# Designing a minibinder against a Methanoregulaceae MarR family protein

The target was a MarR family protein from Methanoregulaceae, possibly a single domain of it.

Target sequence: MDPGSAEVRLSDLCKTPARVALLRTVLEHPTMSVSAIAARHGVTRGMVSRYLSMLEAEGILARDGRGYRLVESPSVVAIRRLLNILILTQTIHLPDWAWGIGVYGSWGRGTNTEGSDLDLWVAAQEVPPAEEMGRLRMTIRNAVHSDVHILLLTPERIQQIREKDLPFYESLVGSMITIRGESFVHT

Its site combined a strand running from Val148 to Leu152, helices bearing Arg137, Arg141, Arg157, Ile161 and Phe168, and loops bearing Val127, Asp117, Asp147 and Asp165.

The starting design, a 68-residue minibinder, was the first incumbent: MIDAEKLKEFLREKYPNASEIDIEFLAASMAGIKSKEEAIRQAEKLFKYGLLSSEFTEEEIIEYLKSL

Structure prediction before any mutation:
Amino acid sequence: MDPGSAEVRLSDLCKTPARVALLRTVLEHPTMSVSAIAARHGVTRGMVSRYLSMLEAEGILARDGRGYRLVESPSVVAIRRLLNILILTQTIHLPDWAWGIGVYGSWGRGTNTEGSDLDLWVAAQEVPPAEEMGRLRMTIRNAVHSDVHILLLTPERIQQIREKDLPFYESLVGSMITIRGESFVHT
Amino acid sequence: MIDAEKLKEFLREKYPNASEIDIEFLAASMAGIKSKEEAIRQAEKLFKYGLLSSEFTEEEIIEYLKSL
């Protein structure tokens, strides 16, 4: 395999902000029509159709009847994880009552599908008022168009998870990514 | 949409021995969830993670959420 050829293909897929936005839409909604994608992004159907053919040529999409299906390869998982981090970094701001906020679960691993919930963790010294949590959830939900599940982590709750189910704690840590502020994991 | 204040009222009545902090934790964790199906999934995760008061009963809380 020619490594230089692989590098050229990646640069073509992500050459412009418009292509990155198209890529994200396709990875989240692989069955969305050319017309719907074009309308969503304010671009021509021809541009979208050509981009989907490029994704097929790279093995990211495969023909499935009259449309395409997403090919779940290690490369697609890695690209999805990267795009997840980028959009969450643009969307998420650290609440003044929290010291850290981030993602875990399928969005953190890059294995999320169209129906996946966005699993967030928020580290705070104390339980915030319910309306502050509701505001945070709604703000993020409106920006990413996905159900948002928030794991509120206070020092007491972090200790409870570690004590009651260490394998589960380690699984959480293995998928987590800190988006703003600090991790809830200390040395 | 889950009404956090009504949830707290239910929890205080159903679980008189639960601490206010534990009641507030569950209510905050559920705040702003739009559908009962989403709320049930969130509650199931919290029970699975062992994050909720030992006073709380998963079946009773799920039944409350289904009744909304």

Each round changed the incumbent, the best design up to that point, and was compared with it. All structures and binding effects were computed, not measured.

## Round 1: Leu51Trp

The binder's Leu51, in a loop, lay against target Leu151, Arg157 and Ile161, its backbone hydrogen-bonded to Arg157. The short version for Leu51Trp: much worse predicted binding. Tryptophan kept the hydrogen bond but traded packing on Arg157 for Phe168. The ring may have been too bulky for this spot, and leucine stayed.

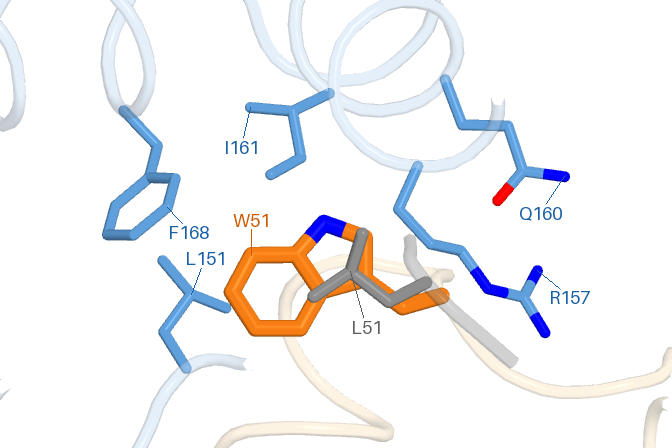
Leu51Trp with target Leu151, Arg157, Ile161 and Phe168, showing the old side chain in gray, the new one in orange and target residues in blue. The close-ups each come from a single predicted structure, whose polar contacts are dashed; only those that persist from model to model count as bonds in the text.

## Round 2: Lys48Ser

Lys48, on the binder's third helix, had no lasting contact with the target. The Lys48Ser variant's predicted binding was on par with the incumbent's, and it was not adopted. Serine only grazed target Asp165, suggesting a peripheral position. Binder Leu51 lost its backbone hydrogen bond at no evident cost.

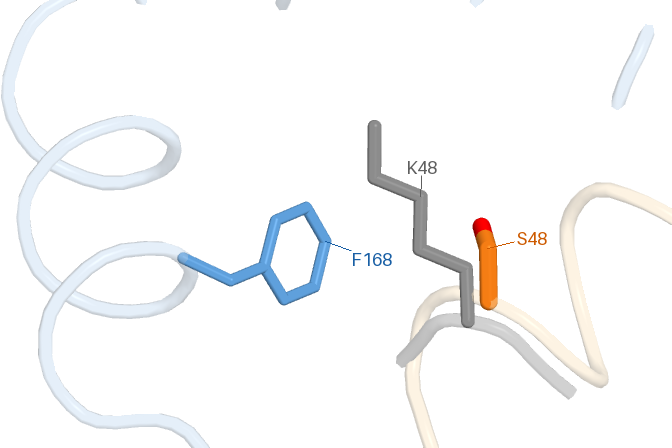
Lys48Ser beside target Phe168.

## Round 3: Tyr49Lys

The binder's Tyr49, also on the third helix, rested on target Leu151 and Phe168. It would seem that Tyr49Lys left predicted affinity far lower, so it was discarded. Lysine reached only Phe168, and Leu51's hydrogen bond again disappeared. A slender, flexible chain probably covered this hydrophobic patch less well than a flat ring.

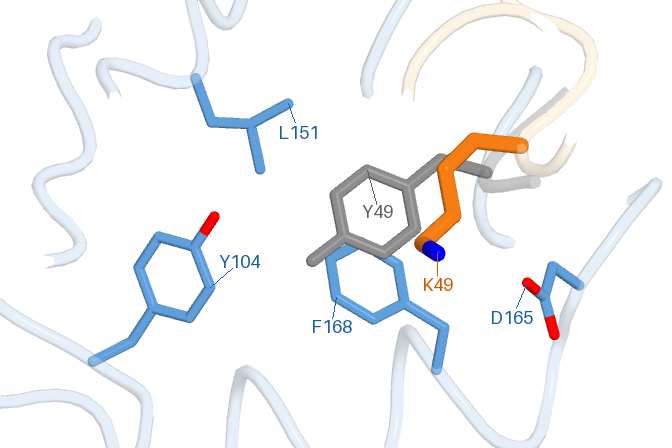
Tyr49Lys with target Tyr104, Leu151, Asp165 and Phe168.

## Round 4: Glu24Asp/Ala28Pro

On the binder's second helix, Glu24 brushed target Val127 and Ala28 sat against Met133. In short, Glu24Asp/Ala28Pro was predicted to bind far worse, and the incumbent stood. The binder adopted a different pose, with both new residues just reaching target Arg50. Proline could have distorted the helix, although neither change was tested alone.

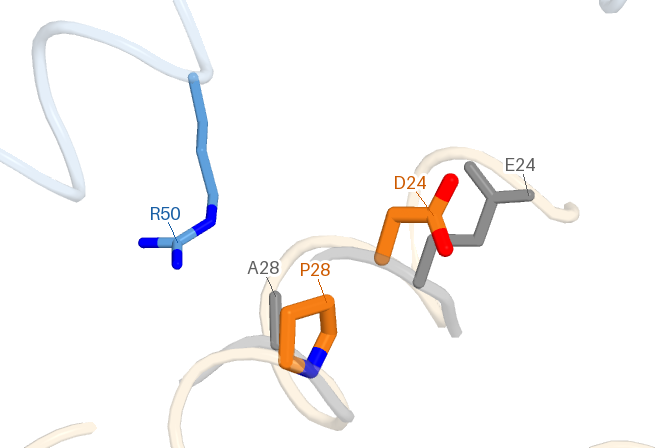
Glu24Asp/Ala28Pro near target Arg50, with the old binder superimposed on the new pose.

## Round 5: Glu38Ile/Leu46Phe

In the binder's third helix, Glu38 formed a salt bridge with target Arg141 while lying against the like-charged Asp147; Leu46 had no consistent contact. Modelled binding of this variant was much weaker than the incumbent's, and it was dropped. Ile38 lay against Asp147 and His149, Phe46 skimmed Ile150, and Leu51's hydrogen bond was absent. A hydrophobic residue among charges, or extra bulk at 46, could have been responsible.

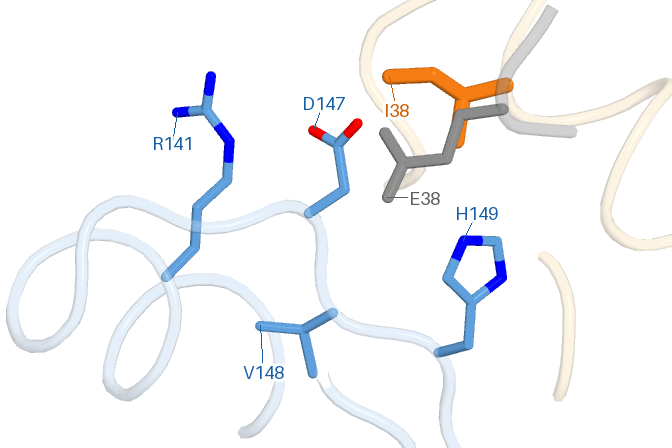
Glu38Ile with target Arg141, Asp147, Val148 and His149.

## Round 6: Ala28Ile/Gln42Leu

Binder Ala28 touched target Met133, while Gln42, on the third helix, lay against His149 and hydrogen-bonded to it and to the Ile150 backbone. Ala28Ile/Gln42Leu appeared to lower predicted affinity sharply and was rejected. No reliable pose emerged. Leucine cannot make glutamine's side-chain hydrogen bonds, and isoleucine may have crowded Met133, but their effects could not be separated.

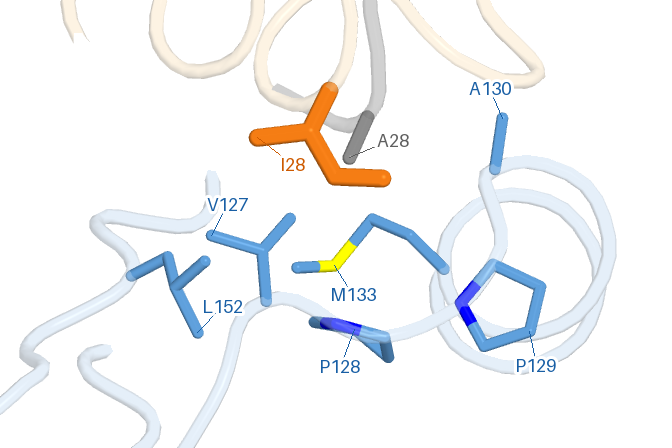
Ala28Ile with target Val127, Pro128, Ala130, Met133 and Leu152.

## Round 7: Ala31Lys

The binder's Ala31, in the loop after the second helix, nestled against target Ala130, and its backbone hydrogen-bonded to Arg137. The short version for Ala31Lys: far poorer predicted binding, so alanine remained. The variant could not be placed with confidence. A long, positive side chain plausibly fitted badly so close to the target helix and its arginine.

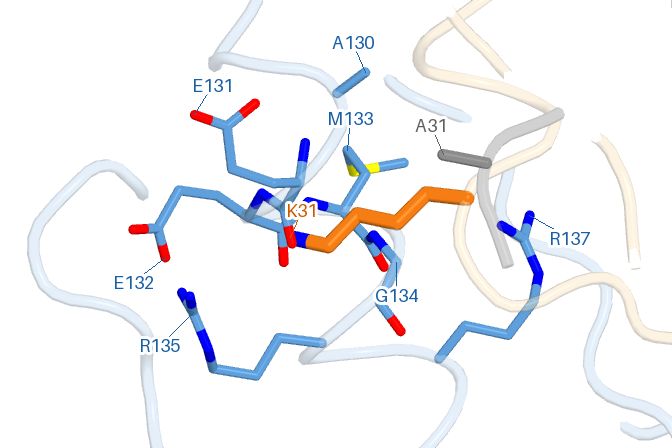
Ala31Lys superimposed on the earlier design's pose, with target Ala130, Met133, Gly134 and Arg137.

## Round 8: Phe25Trp/Tyr49Arg

Phe25, on the binder's second helix, contacted target Val127, Leu152 and Arg157, while Tyr49 covered Leu151 and Phe168. Predicted binding for this variant was stronger than the incumbent's, and both changes were carried forward.

Trp25 kept phenylalanine's partners and added a hydrogen bond to the Leu152 backbone, presumably through its ring NH. Arg49 retained only Phe168, and Leu51's hydrogen bond was lost. Those same losses had accompanied Tyr49Lys, so either tryptophan compensated or arginine's flat guanidinium suited Phe168 better than lysine did.

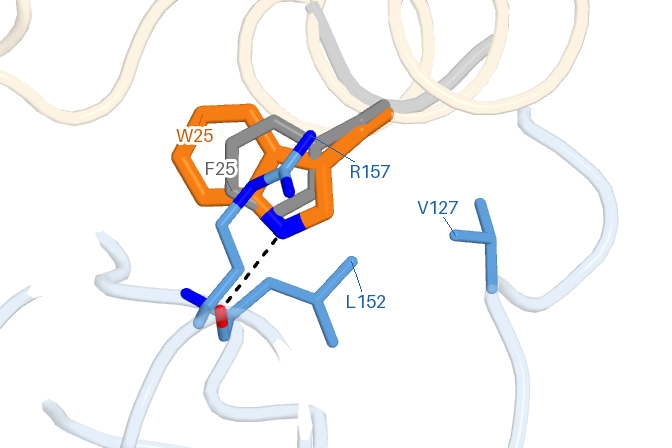
Phe25Trp with target Val127, Leu152 and Arg157.

## Round 9: Glu24Arg

The binder's Glu24 made only glancing contact with target Val127. Glu24Arg seemed to leave predicted affinity where it was, and was not kept. Arginine lay along Val127 and hydrogen-bonded to its backbone, while binder Arg49 gained a salt bridge to target Asp165. The added contacts did not explain the flat result.

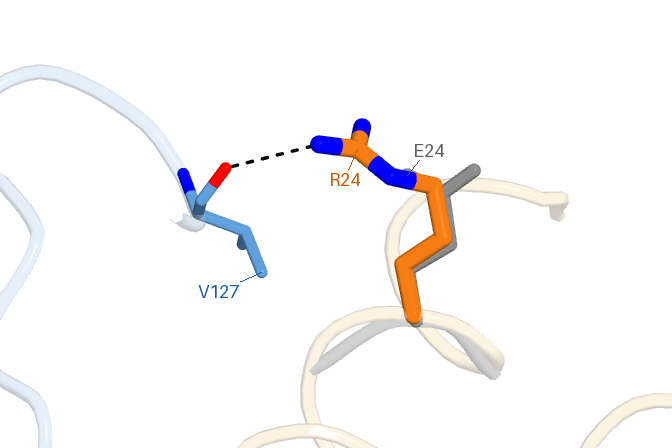
Glu24Arg beside target Val127.

## Round 10: Ile21Val

Ile21, on the binder's second helix, just reached target Arg157. In brief, Ile21Val brought no real predicted change, and isoleucine stayed. Valine brushed Val127 instead, and neither residue seemed to bury enough surface to matter.

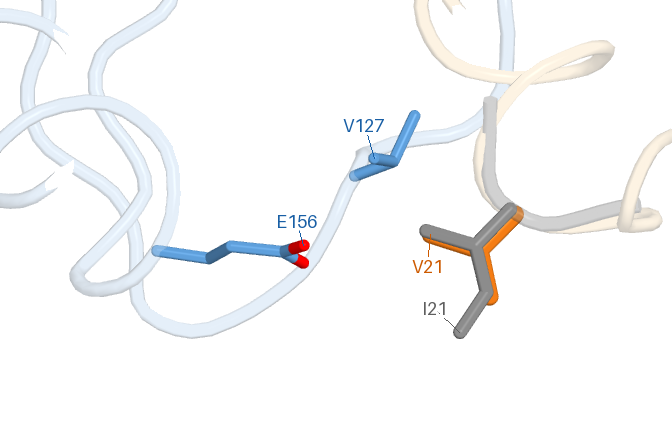
Ile21Val with target Val127 and Glu156.

## Round 11: Lys45Phe

In the incumbent's third helix, Lys45 formed salt bridges with target Asp117 and Asp119 and leaned on His149. The Lys45Phe variant was computed to bind more strongly and became the incumbent.

Phenylalanine gave up the salt bridges and settled against His149 and Phe168. Elsewhere, binder Arg49 paired with target Asp165, and Leu51 regained its hydrogen bond to Arg157. Packing among rings was probably worth more here than ion pairs, which must compete with water.

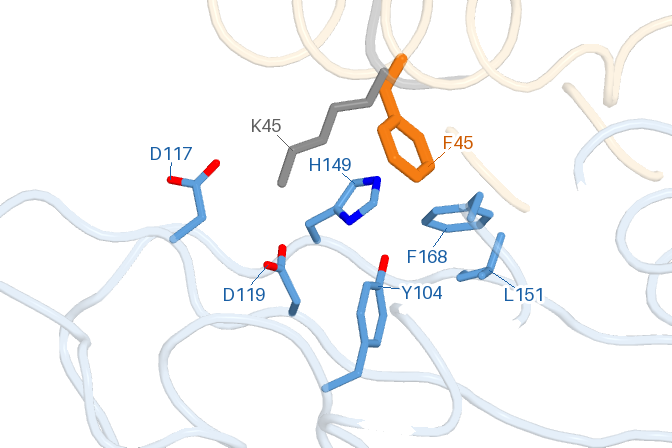
Lys45Phe with target Asp117, Asp119, His149 and Phe168.

## Round 12: Gly32Asp/Arg49Gln

The binder's loop residue Gly32 grazed target Gly134 and Arg137, while Arg49 paired with Asp165 and rested on Phe168. It would seem that Gly32Asp/Arg49Gln left predicted affinity much lower, and it was set aside. The model gave no dependable pose. The loop may have needed glycine's small size and flexibility, or glutamine may have covered Phe168 poorly.

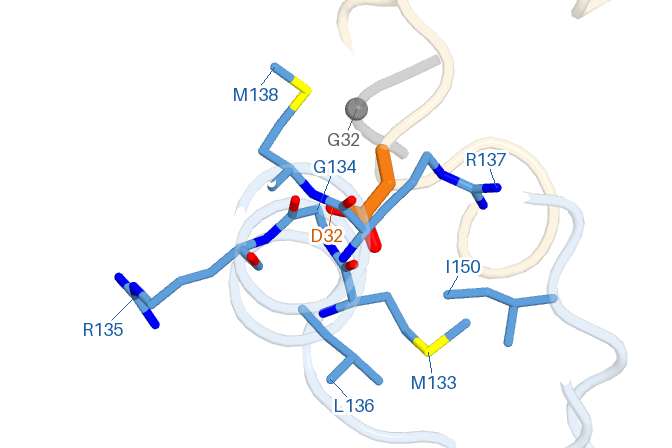
Gly32Asp superimposed on the earlier design's pose, with target Met133, Gly134, Arg137 and Met138.

## Round 13: Glu24Arg

This change returned on the incumbent that now carried Phe45, where binder Glu24 still only skimmed target Val127. The short version: likely no change in predicted binding, so glutamate remained. Arginine again packed against Val127 and bonded to its backbone. At the interface's edge, those contacts may merely have offset the cost of immobilizing a long side chain.

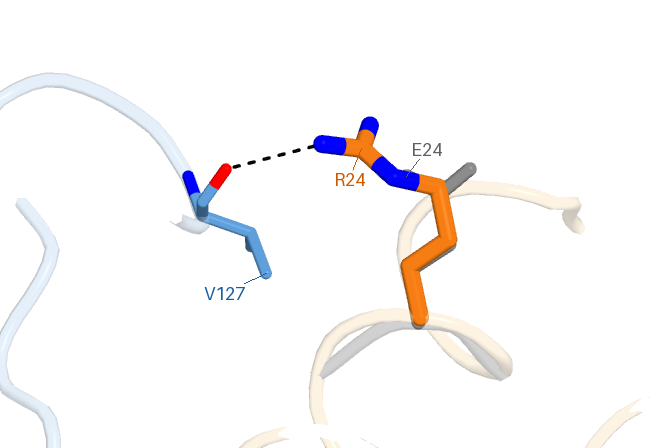
Glu24Arg next to target Val127.

## Round 14: Ala27Leu/Phe45Asn

Ala27, on the binder's second helix, lightly touched target Ala130, and Phe45 sat against His149 and Phe168. This variant's modelled binding was far weaker than the incumbent's, and it was discarded.

Leu27 still hardly reached Ala130, and Asn45 held no stable contact. Binder Gln42 lost its bond to the Ile150 backbone, though Ala31 picked up target Met133. Losing the ring at 45 was the likelier cause, but leucine could not be excluded.

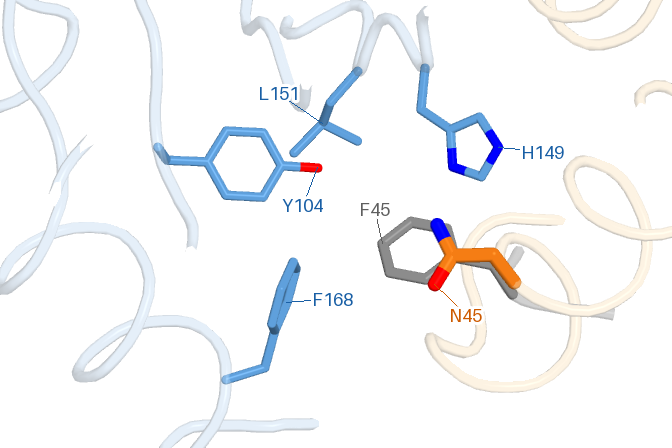
Phe45Asn with target Tyr104, His149, Leu151 and Phe168.

## Round 15: Trp25Tyr/Arg49Tyr

Binder Trp25 contacted target Val127, Leu152 and Arg157 and bonded to the Leu152 backbone; Arg49 engaged Asp165 and Phe168. Trp25Tyr/Arg49Tyr appeared to leave predicted affinity unchanged, so the incumbent held.

Tyr25 reproduced tryptophan's contacts, hydrogen bond included, and Tyr49 kept Phe168 without the salt bridge. Binder Lys34, Phe45 and Leu51 added packing on target Met138, Leu151 and Arg157, respectively. This suggested that tyrosine could serve at both positions, at least together.

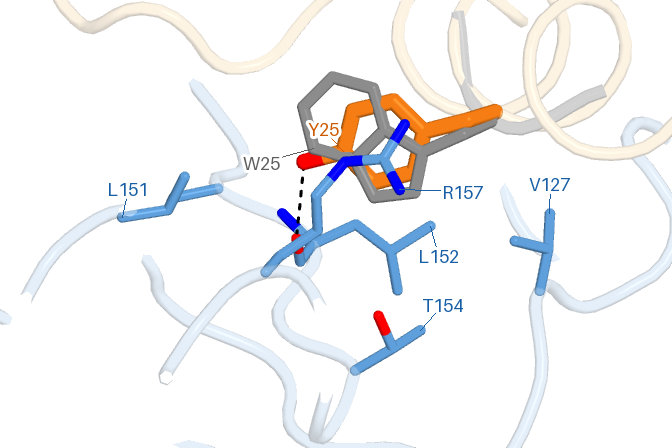
Trp25Tyr with target Val127, Leu152, Thr154 and Arg157.

## Round 16: Asp22Glu/Glu38Lys

Asp22, on the binder's second helix, paired with target Arg157, while Glu38 paired with Arg141 beside Asp147. In short, Asp22Glu/Glu38Lys was expected to bind about as well as the incumbent, and was not adopted.

Glu22 kept its salt bridge but approached the like-charged target Glu156, and Lys38 switched to pairing with Asp147. Binder Arg41 lost its bridges to Asp117 and Asp147, and Leu51 its hydrogen bond. Flanked by opposite charges, position 38 apparently could take either sign.

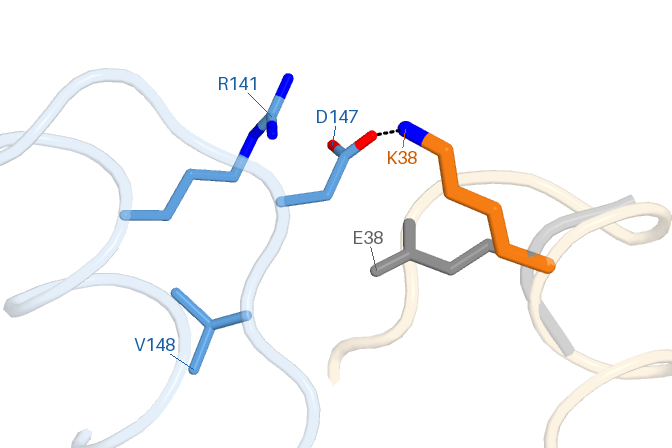
Glu38Lys with target Arg141, Asp147 and Val148.

## The resulting design

The best design carried Phe25Trp/Lys45Phe/Tyr49Arg. It was predicted to bind better than the starting design, with a confidently modelled interface.

Final sequence: MIDAEKLKEFLREKYPNASEIDIEWLAASMAGIKSKEEAIRQAEFLFKRGLLSSEFTEEEIIEYLKSL

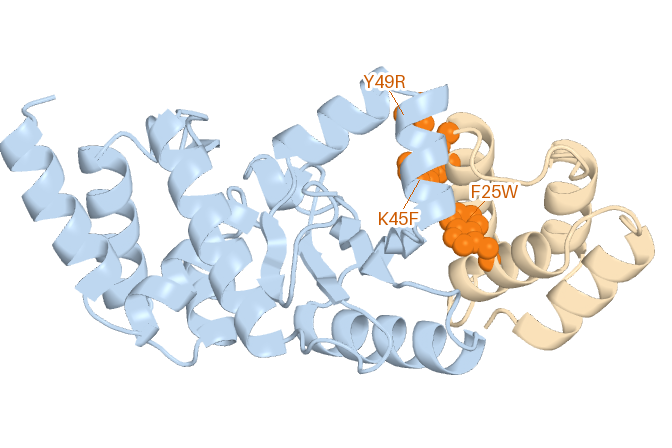
The whole final complex, with the target in pale blue, the binder in pale orange and side chains that differ from the start as orange spheres.

## What this target wants

The predictions favored aromatic residues at binder positions 25 and 45. At 25, tryptophan or tyrosine packed among target Val127, Leu152 and Arg157 while hydrogen-bonding to the Leu152 backbone. At 45, phenylalanine against His149 and Phe168 outdid a salt-bridging lysine, the clearest gain from a single change. Position 49 suited arginine or tyrosine against Phe168, but not lysine, and 51 suited leucine over tryptophan.

The modelled polar contacts came from binder Asp22 with target Arg157, a charged residue at 38 by Arg141 and Asp147, Gln42 with His149 and Ile150, and the backbones of Ser29 and Ala31 with Arg137. Binder Arg41 also paired with Asp117 and Asp147, though those bridges appeared dispensable.

The predictions argued against lysine at 31 and, less certainly because the changes came in pairs, against replacing Ala28, Gly32 or Gln42, or putting a hydrophobic residue at 38. The changes tried singly at 21, 24 and 48 offered no predicted gain.